A minibinder on the beta sheet of a DUF503 protein

The surface this binder covers is mostly an exposed beta sheet, with small and aliphatic side chains in the middle and polar ones around the rim. It belongs to a DUF503 domain-containing protein from Actinomycetota, and the 84-residue binder lays its first two helices across it.

Target: MLAALVTVELHVPGASSLKERRGPVRSLVRRLRNDLDVSVAELGDQDLWQRATLGVAIAASSEVGARKVAQSVEKICAGDPRVEVIGFSVEIVQTES

Starting binder: MSEELREVLEAIKRLVRKGLGSSSRGPRALYIMAAAYMLAKVLEGPGREEMEEILDEMAENPELARRYGRRILEVVREVEEEDR

Here is the predicted structure of the unmutated complex.
Amino acid sequence: MLAALVTVELHVPGASSLKERRGPVRSLVRRLRNDLDVSVAELGDQDLWQRATLGVAIAASSEVGARKVAQSVEKICAGDPRVEVIGFSVEIVQTES
Amino acid sequence: MSEELREVLEAIKRLVRKGLGSSSRGPRALYIMAAAYMLAKVLEGPGREEMEEILDEMAENPELARRYGRRILEVVREVEEEDR
């Protein structure tokens, strides 16, 4: 078993406040949790009201499996019309040094 | 203890150390989330339930990641001692 750490940076173009950003972002977080076997949180280190950063933790039996789930994360986010993916990164945590 | 479990526990410790060493709140929380999630996948009973609660709490309170990271290390140590 290994972990993949996914960071998704989002732009929420319709938001005019941090409060208005919250609805679309929370909906996306719920969808990711419901559709995938992952842990998801909004990381909260963005000061810009139209920007959000999601952290996704994946536990998988193989690197191929982990990367497949990470691709699904990107696809779900990119398919949501209320947000725009502006950054996406994956880090694989090896079980051996 | 099994070789697979040992490898997972070492990966968990590496994740927590990376998180605790991070100067940024976001990366710190992400590393600690991953550690808790991996540990939840290998534990059963009360230990698994505790990791799941930590994940739920971190989703709402990512700023508490350092506290949770230290707790994760304590749980890993307990697992290593019990499996000898």

All structures here are modelled, and every verdict on binding is a prediction drawn from them, not a measurement. Each trial makes its swaps in the parent sequence, the best binder so far, and is compared with it.

Trial 1. R14N/M33N replaces a helix 1 arginine that hydrogen-bonds to the backbone of target Q94 and a helix 2 methionine lying on target S39, V40 and A41. The pair is predicted to impair binding. N14 holds no steady contact, and N33 trades the packing for a hydrogen bond to target S39. Either loss could be responsible.

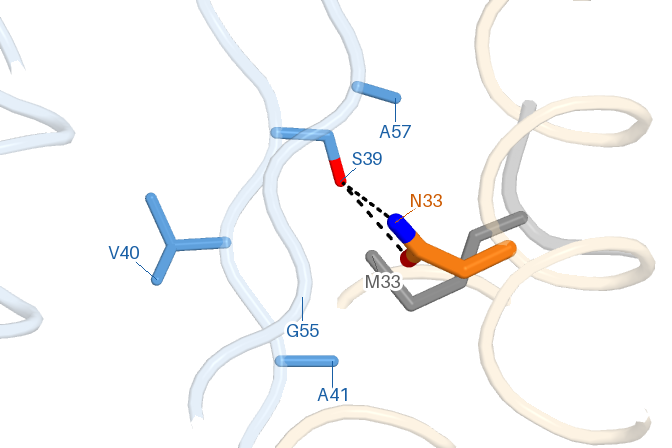
M33N beside target S39, V40 and A41, with the old side chain gray, the new one orange and target residues blue. Only one of the repeated predictions is pictured each time, with dashes for its possible hydrogen bonds; a bond that most other predictions lack is treated as absent in the text.

Trial 2. L30F enlarges a helix 2 leucine resting on target L5, G55 and V56. Per the model, it probably weakens recognition. The ring keeps those partners and adds target L43, but binder M33 leaves target V40, and binder Y37 loses hydrogen bonds to target D37 and V38. The extra bulk may disturb how the helix sits.

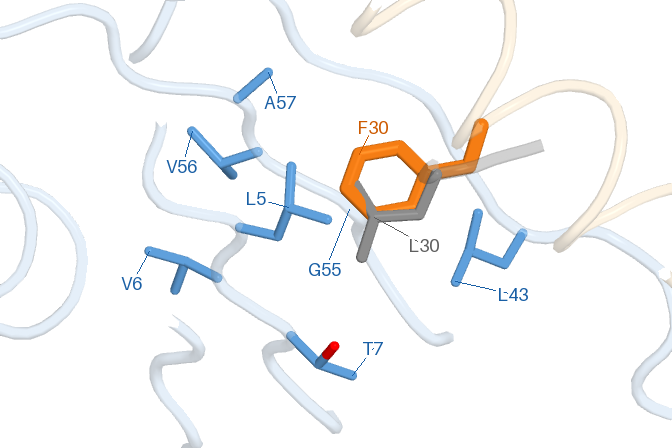
L30F with target L5, L43, G55 and V56.

Trial 3. M33L puts a branched side chain where methionine covers target S39, V40 and A41. The predicted interaction is neither stronger nor weaker than the parent's. Leucine keeps that patch and adds target A57, so a similarly sized hydrophobe seems to serve.

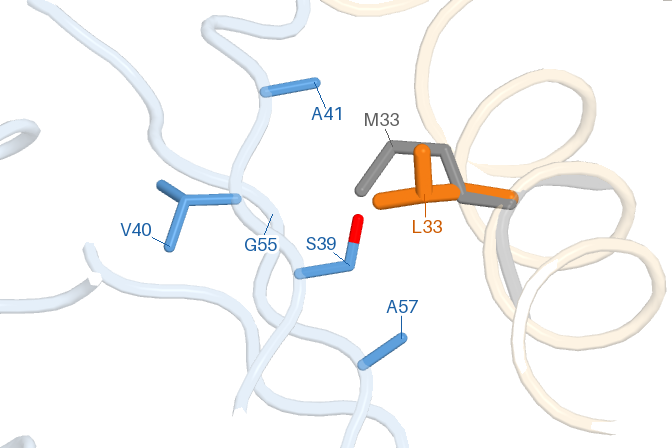
M33L with target S39, V40, A41 and A57.

Trial 4. Y37R/P62Y changes a helix 2 tyrosine, which hydrogen-bonds to target D37 and V38 and also lies against S39, I58 and A59, and a loop proline grazing target E42 and L43. The computed verdict is an equivalent binder. R37 covers less sheet but makes a salt bridge to target D37 and a hydrogen bond to S39, while Y62 reaches target L43 and the G44 backbone. Gains and losses may cancel.

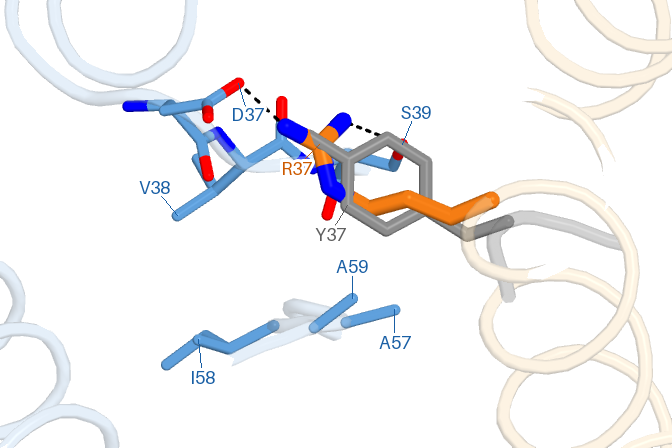
Y37R with target D37, V38, S39 and A59.

Trial 5. R25P removes an arginine at the start of helix 2 that only brushes target D45. It is expected to be neutral for binding. Proline makes no lasting contact, but there is probably little to lose, and a helix's first turn generally accommodates it.

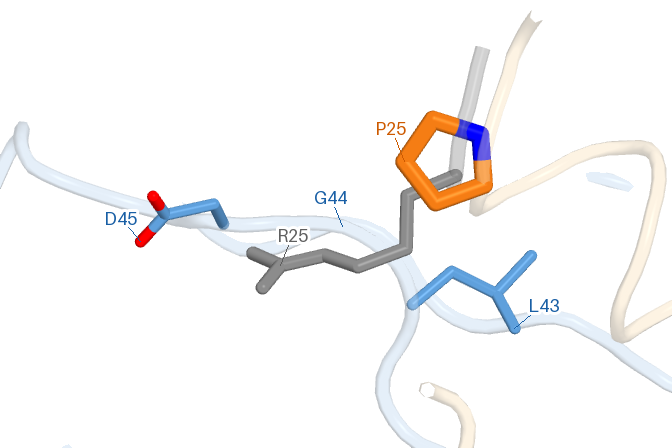
R25P near target L43, G44 and D45.

Trial 6. R14F puts an aromatic ring in place of the arginine bonded to the target's Q94 backbone. Predicted affinity stands level with the parent's. F14 settles on target V93 instead, suggesting that nonpolar contact can stand in for that hydrogen bond.

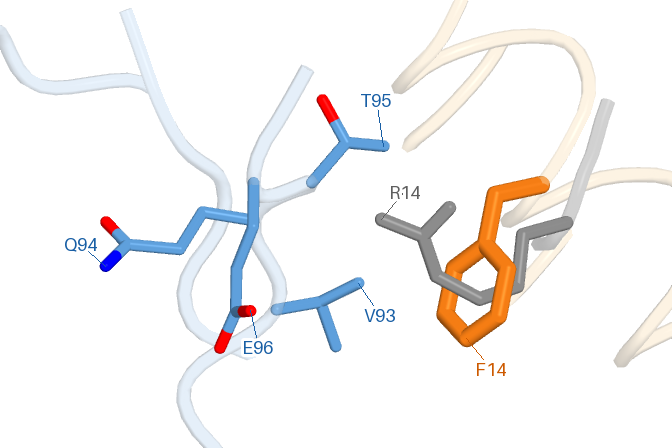
R14F with target V93 and Q94.

Trial 7. V8F enlarges a helix 1 valine that sits against target M1. This is predicted to impair binding. Phenylalanine touches the same residue and gains no other, so the contacts do not explain the drop.

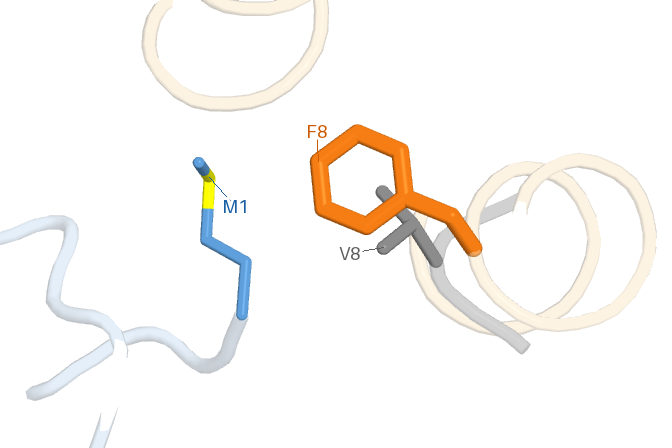
V8F with target M1.

Trial 8. P27A/L30F combines a swap early in helix 2, where proline skims target D45, with the swap of the leucine on target L5, G55 and V56. In the model, recognition suffers greatly. F30 again adds target L43, and the binder's G26 backbone bonds to target D45, but binder R14 and Y37 each lose a hydrogen bond and Y31 stops packing against target E91. The drop exceeds that for L30F alone, so the proline may help position the helix, at least alongside F30.

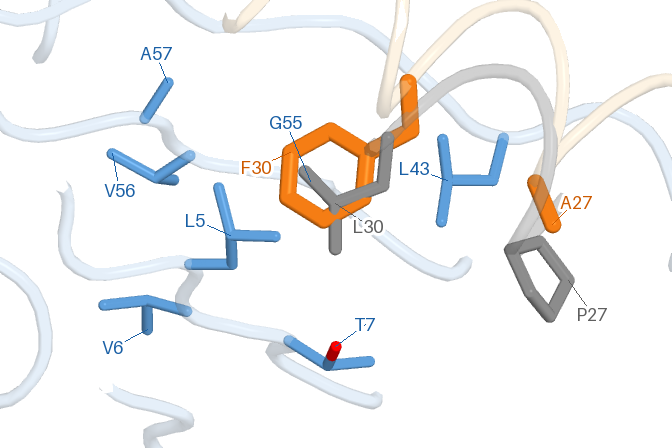
P27A/L30F, with target L5, L43, G55 and V56.

Trial 9. Y31V shortens a helix 2 tyrosine that lies on target L5 and E91 and hydrogen-bonds to the glutamate. The modelled interaction is weaker than the parent's. Valine scarcely reaches target L5, and binder M38 loses target L2. Tyrosine probably suits this spot because its ring covers the leucine while its hydroxyl meets the acid.

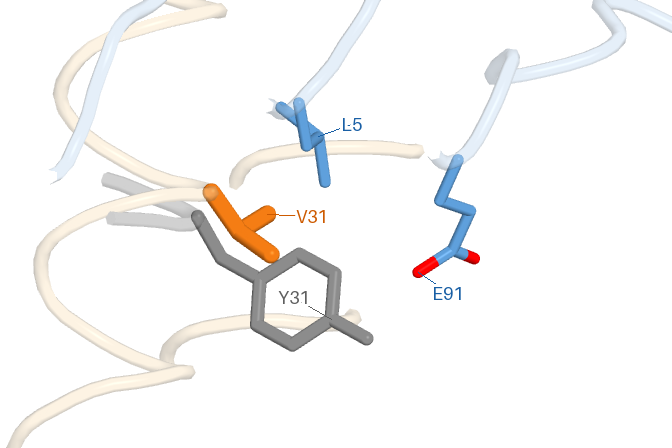
Y31V with target L5 and E91.

Trial 10. V8E/A59R puts charges in place of the valine on target M1 and a helix 3 alanine just within reach of target R33, V40 and A41. The prediction is an impaired binder. E8 still touches target M1, R59 presses against target R33, and binder R14 and M38 each lose a contact. Repulsion between the arginines is plausible, but so is a cost for glutamate at a nonpolar contact.

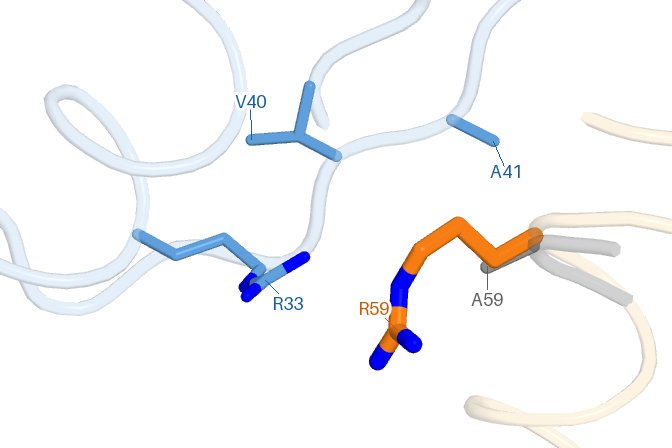
A59R with target R33, V40 and A41.

Trial 11. M38V shortens the helix 2 methionine covering target M1, L2 and A3. It is expected to be detrimental to binding. Valine only grazes target M1 and A3, and binder M33 loses target V40. The side chain seems too short to fill the space, and its beta branch is also less suited to a helix.

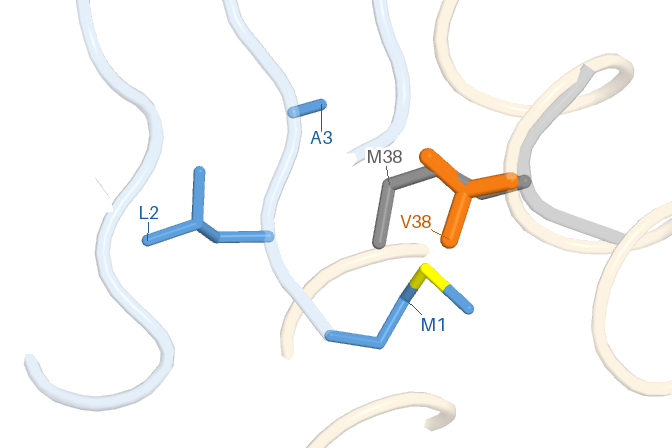
M38V with target M1, L2 and A3.

Trial 12. L30D places an acid where leucine meets target L5, G55 and V56. Predicted affinity falls far below the parent's. The model no longer places the binder with confidence, so no new contacts can be read. Burying a carboxylate against this nonpolar patch is the likely problem.

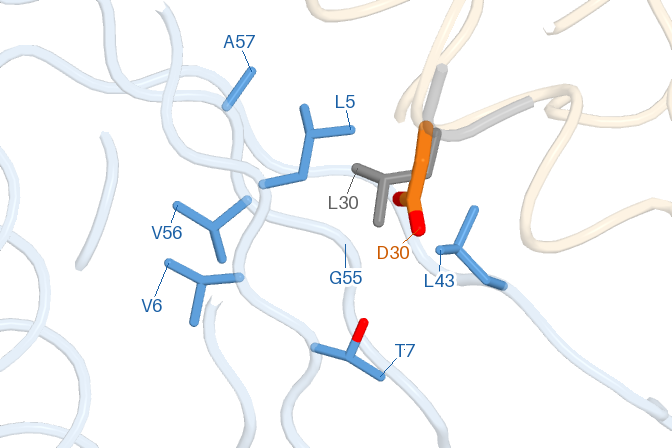
L30D with target L5, G55 and V56.

Trial 13. M38L offers leucine to the methionine's site on target M1, L2 and A3. It is predicted to improve binding, and the variant becomes the parent sequence. L38 gives up target L2, keeps M1 and A3, and gains A59. Leucine apparently has the reach that valine lacks, with less flexibility to lose on binding than methionine.

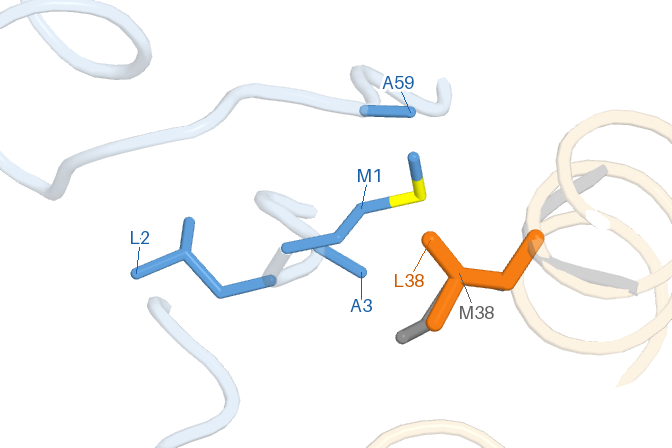
M38L with target M1, L2, A3 and A59.

Trial 14. E10L/Y37H changes a helix 1 glutamate with no stable target contact and the tyrosine that bonds to target D37 and V38 and lies across the neighbouring sheet. Per the model, the pair probably enhances recognition, and both swaps are carried forward. L10 also stays clear of the target. H37 keeps the packing and hydrogen-bonds to target S39 instead, while binder M33 spreads onto target G55, V56 and A57. The smaller ring may let the helix settle closer, but leucine could equally help by stabilizing the binder.

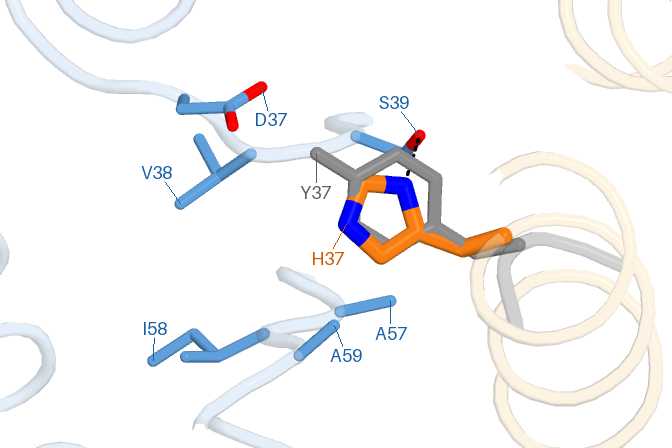
Y37H with target D37, V38, S39, A57, I58 and A59.

Trial 15. A11L extends a helix 1 alanine that hardly reaches target T95. The predicted interaction is stronger, and this swap joins the parent sequence. L11 lies on target L2, V93 and Q94, while binder L15 gains target A3 and binder K18 gains V93. Filling the gap beside the target's terminal strands seems to outweigh the contacts that binder H37 and K41 lose with target I58 and M1.

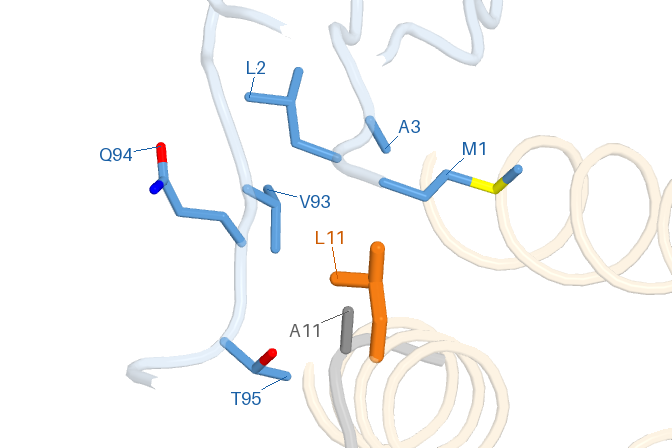
A11L with target L2, V93, Q94 and T95.

Trial 16. L30H tries an imidazole in place of the leucine on target L5, G55 and V56. The computed result is an equivalent binder. H30 packs against target L5, V6, L43 and G55 and hydrogen-bonds to the backbone of V6 and V56. Those bonds may pay for burying a polar ring, which is smaller than phenylalanine's and, unlike aspartate, can be neutral.

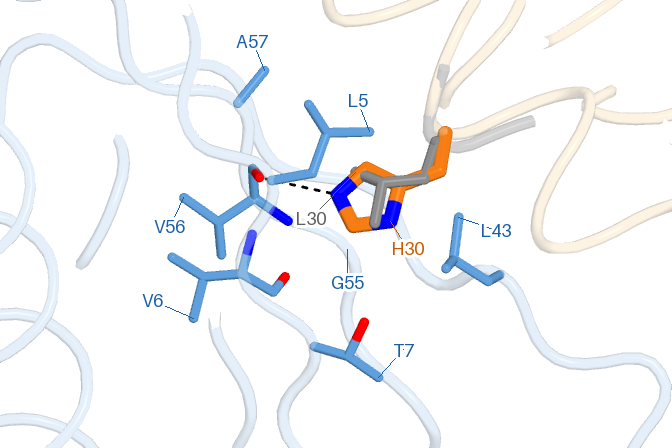
L30H with target L5, V6, L43, G55 and V56.

Trial 17. R14Q/L15K alters two helix 1 neighbours, the arginine on target V93 and Q94 and the leucine on target A3 and V93. The pair is expected to be very detrimental to binding. Q14 only brushes target Q94, K15 retains just V93, and binder L11 loses target L2 and V93. Binder K18 leaves V93 too, regaining a salt bridge to target E91. Lysine may disrupt the hydrophobic cluster, though neither swap is tested alone.

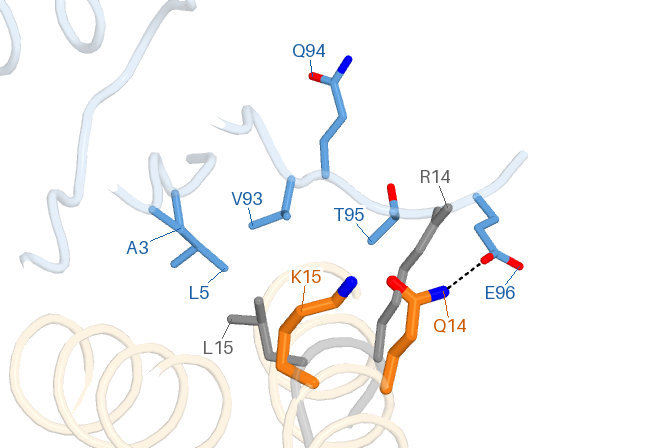
R14Q/L15K with target A3, V93 and Q94.

Trial 18. M33L returns in the current parent, whose methionine spans target S39 to A41 and G55 to A57. Predicted affinity stays level. Leucine lets go of target G55 and V56, and binder L15 loses target A3. Meanwhile binder D56 pairs with target R33, and binder A59 makes a backbone hydrogen bond to target E42, perhaps compensating.

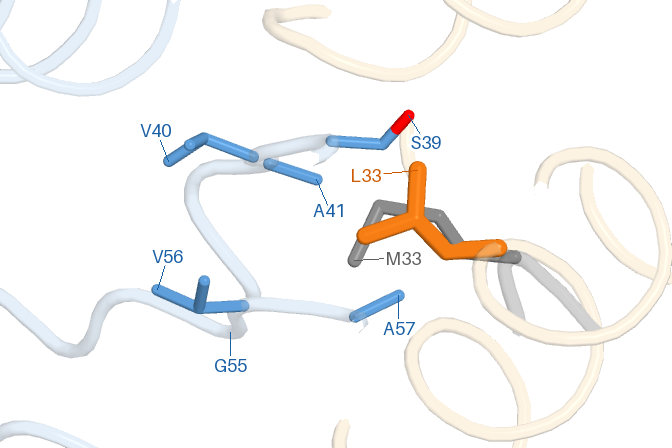
M33L with target S39, V40, A41, G55, V56 and A57.

The best design is the one from trial 15, carrying E10L/A11L/Y37H/M38L. It is predicted to bind far better than the starting binder, with a confidently modelled interface.

Final binder: MSEELREVLLLIKRLVRKGLGSSSRGPRALYIMAAAHLLAKVLEGPGREEMEEILDEMAENPELARRYGRRILEVVREVEEEDR

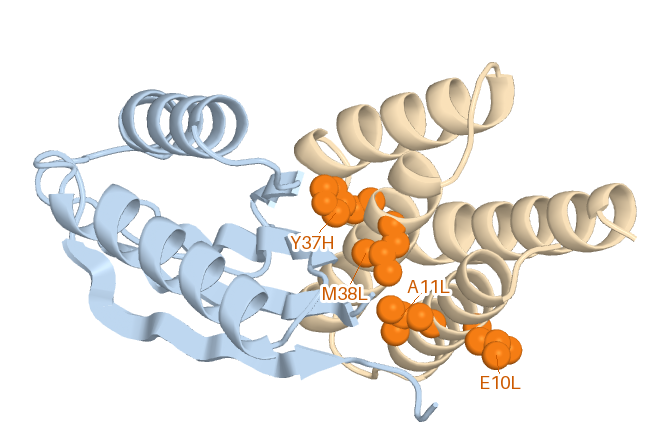
The final complex, with the target pale blue, the binder pale orange and side chains that differ from the start as orange spheres.

For this target, the predictions favor well-fitted, medium-sized hydrophobes along the sheet. On binder helix 2, that means leucine at 38 over target M1, A3 and A59, methionine or leucine at 33 over target S39 to A41, and leucine at 30 beside target L5, where a hydrogen-bonding histidine also serves. Binder position 31 favors tyrosine, which reaches both target L5 and E91. Histidine at binder 37 suits target S39, though its predicted benefit is seen only together with E10L.

On helix 1, the predictions favor keeping valine at 8 and having leucines at 11 and 15 against target L2, A3 and V93. Binder 14 tolerates phenylalanine and binder 25 tolerates proline. At the rim, the final model pairs binder K41 with target D37 and binder E60 with target R26, though neither pair is tested.

The swaps to avoid are phenylalanine at binder 8 or 30, valine at 31 or 38, and especially aspartate at 30. On the weaker evidence of paired swaps, the predictions also discourage asparagine at 33, lysine at 15 and a positive charge facing target R33.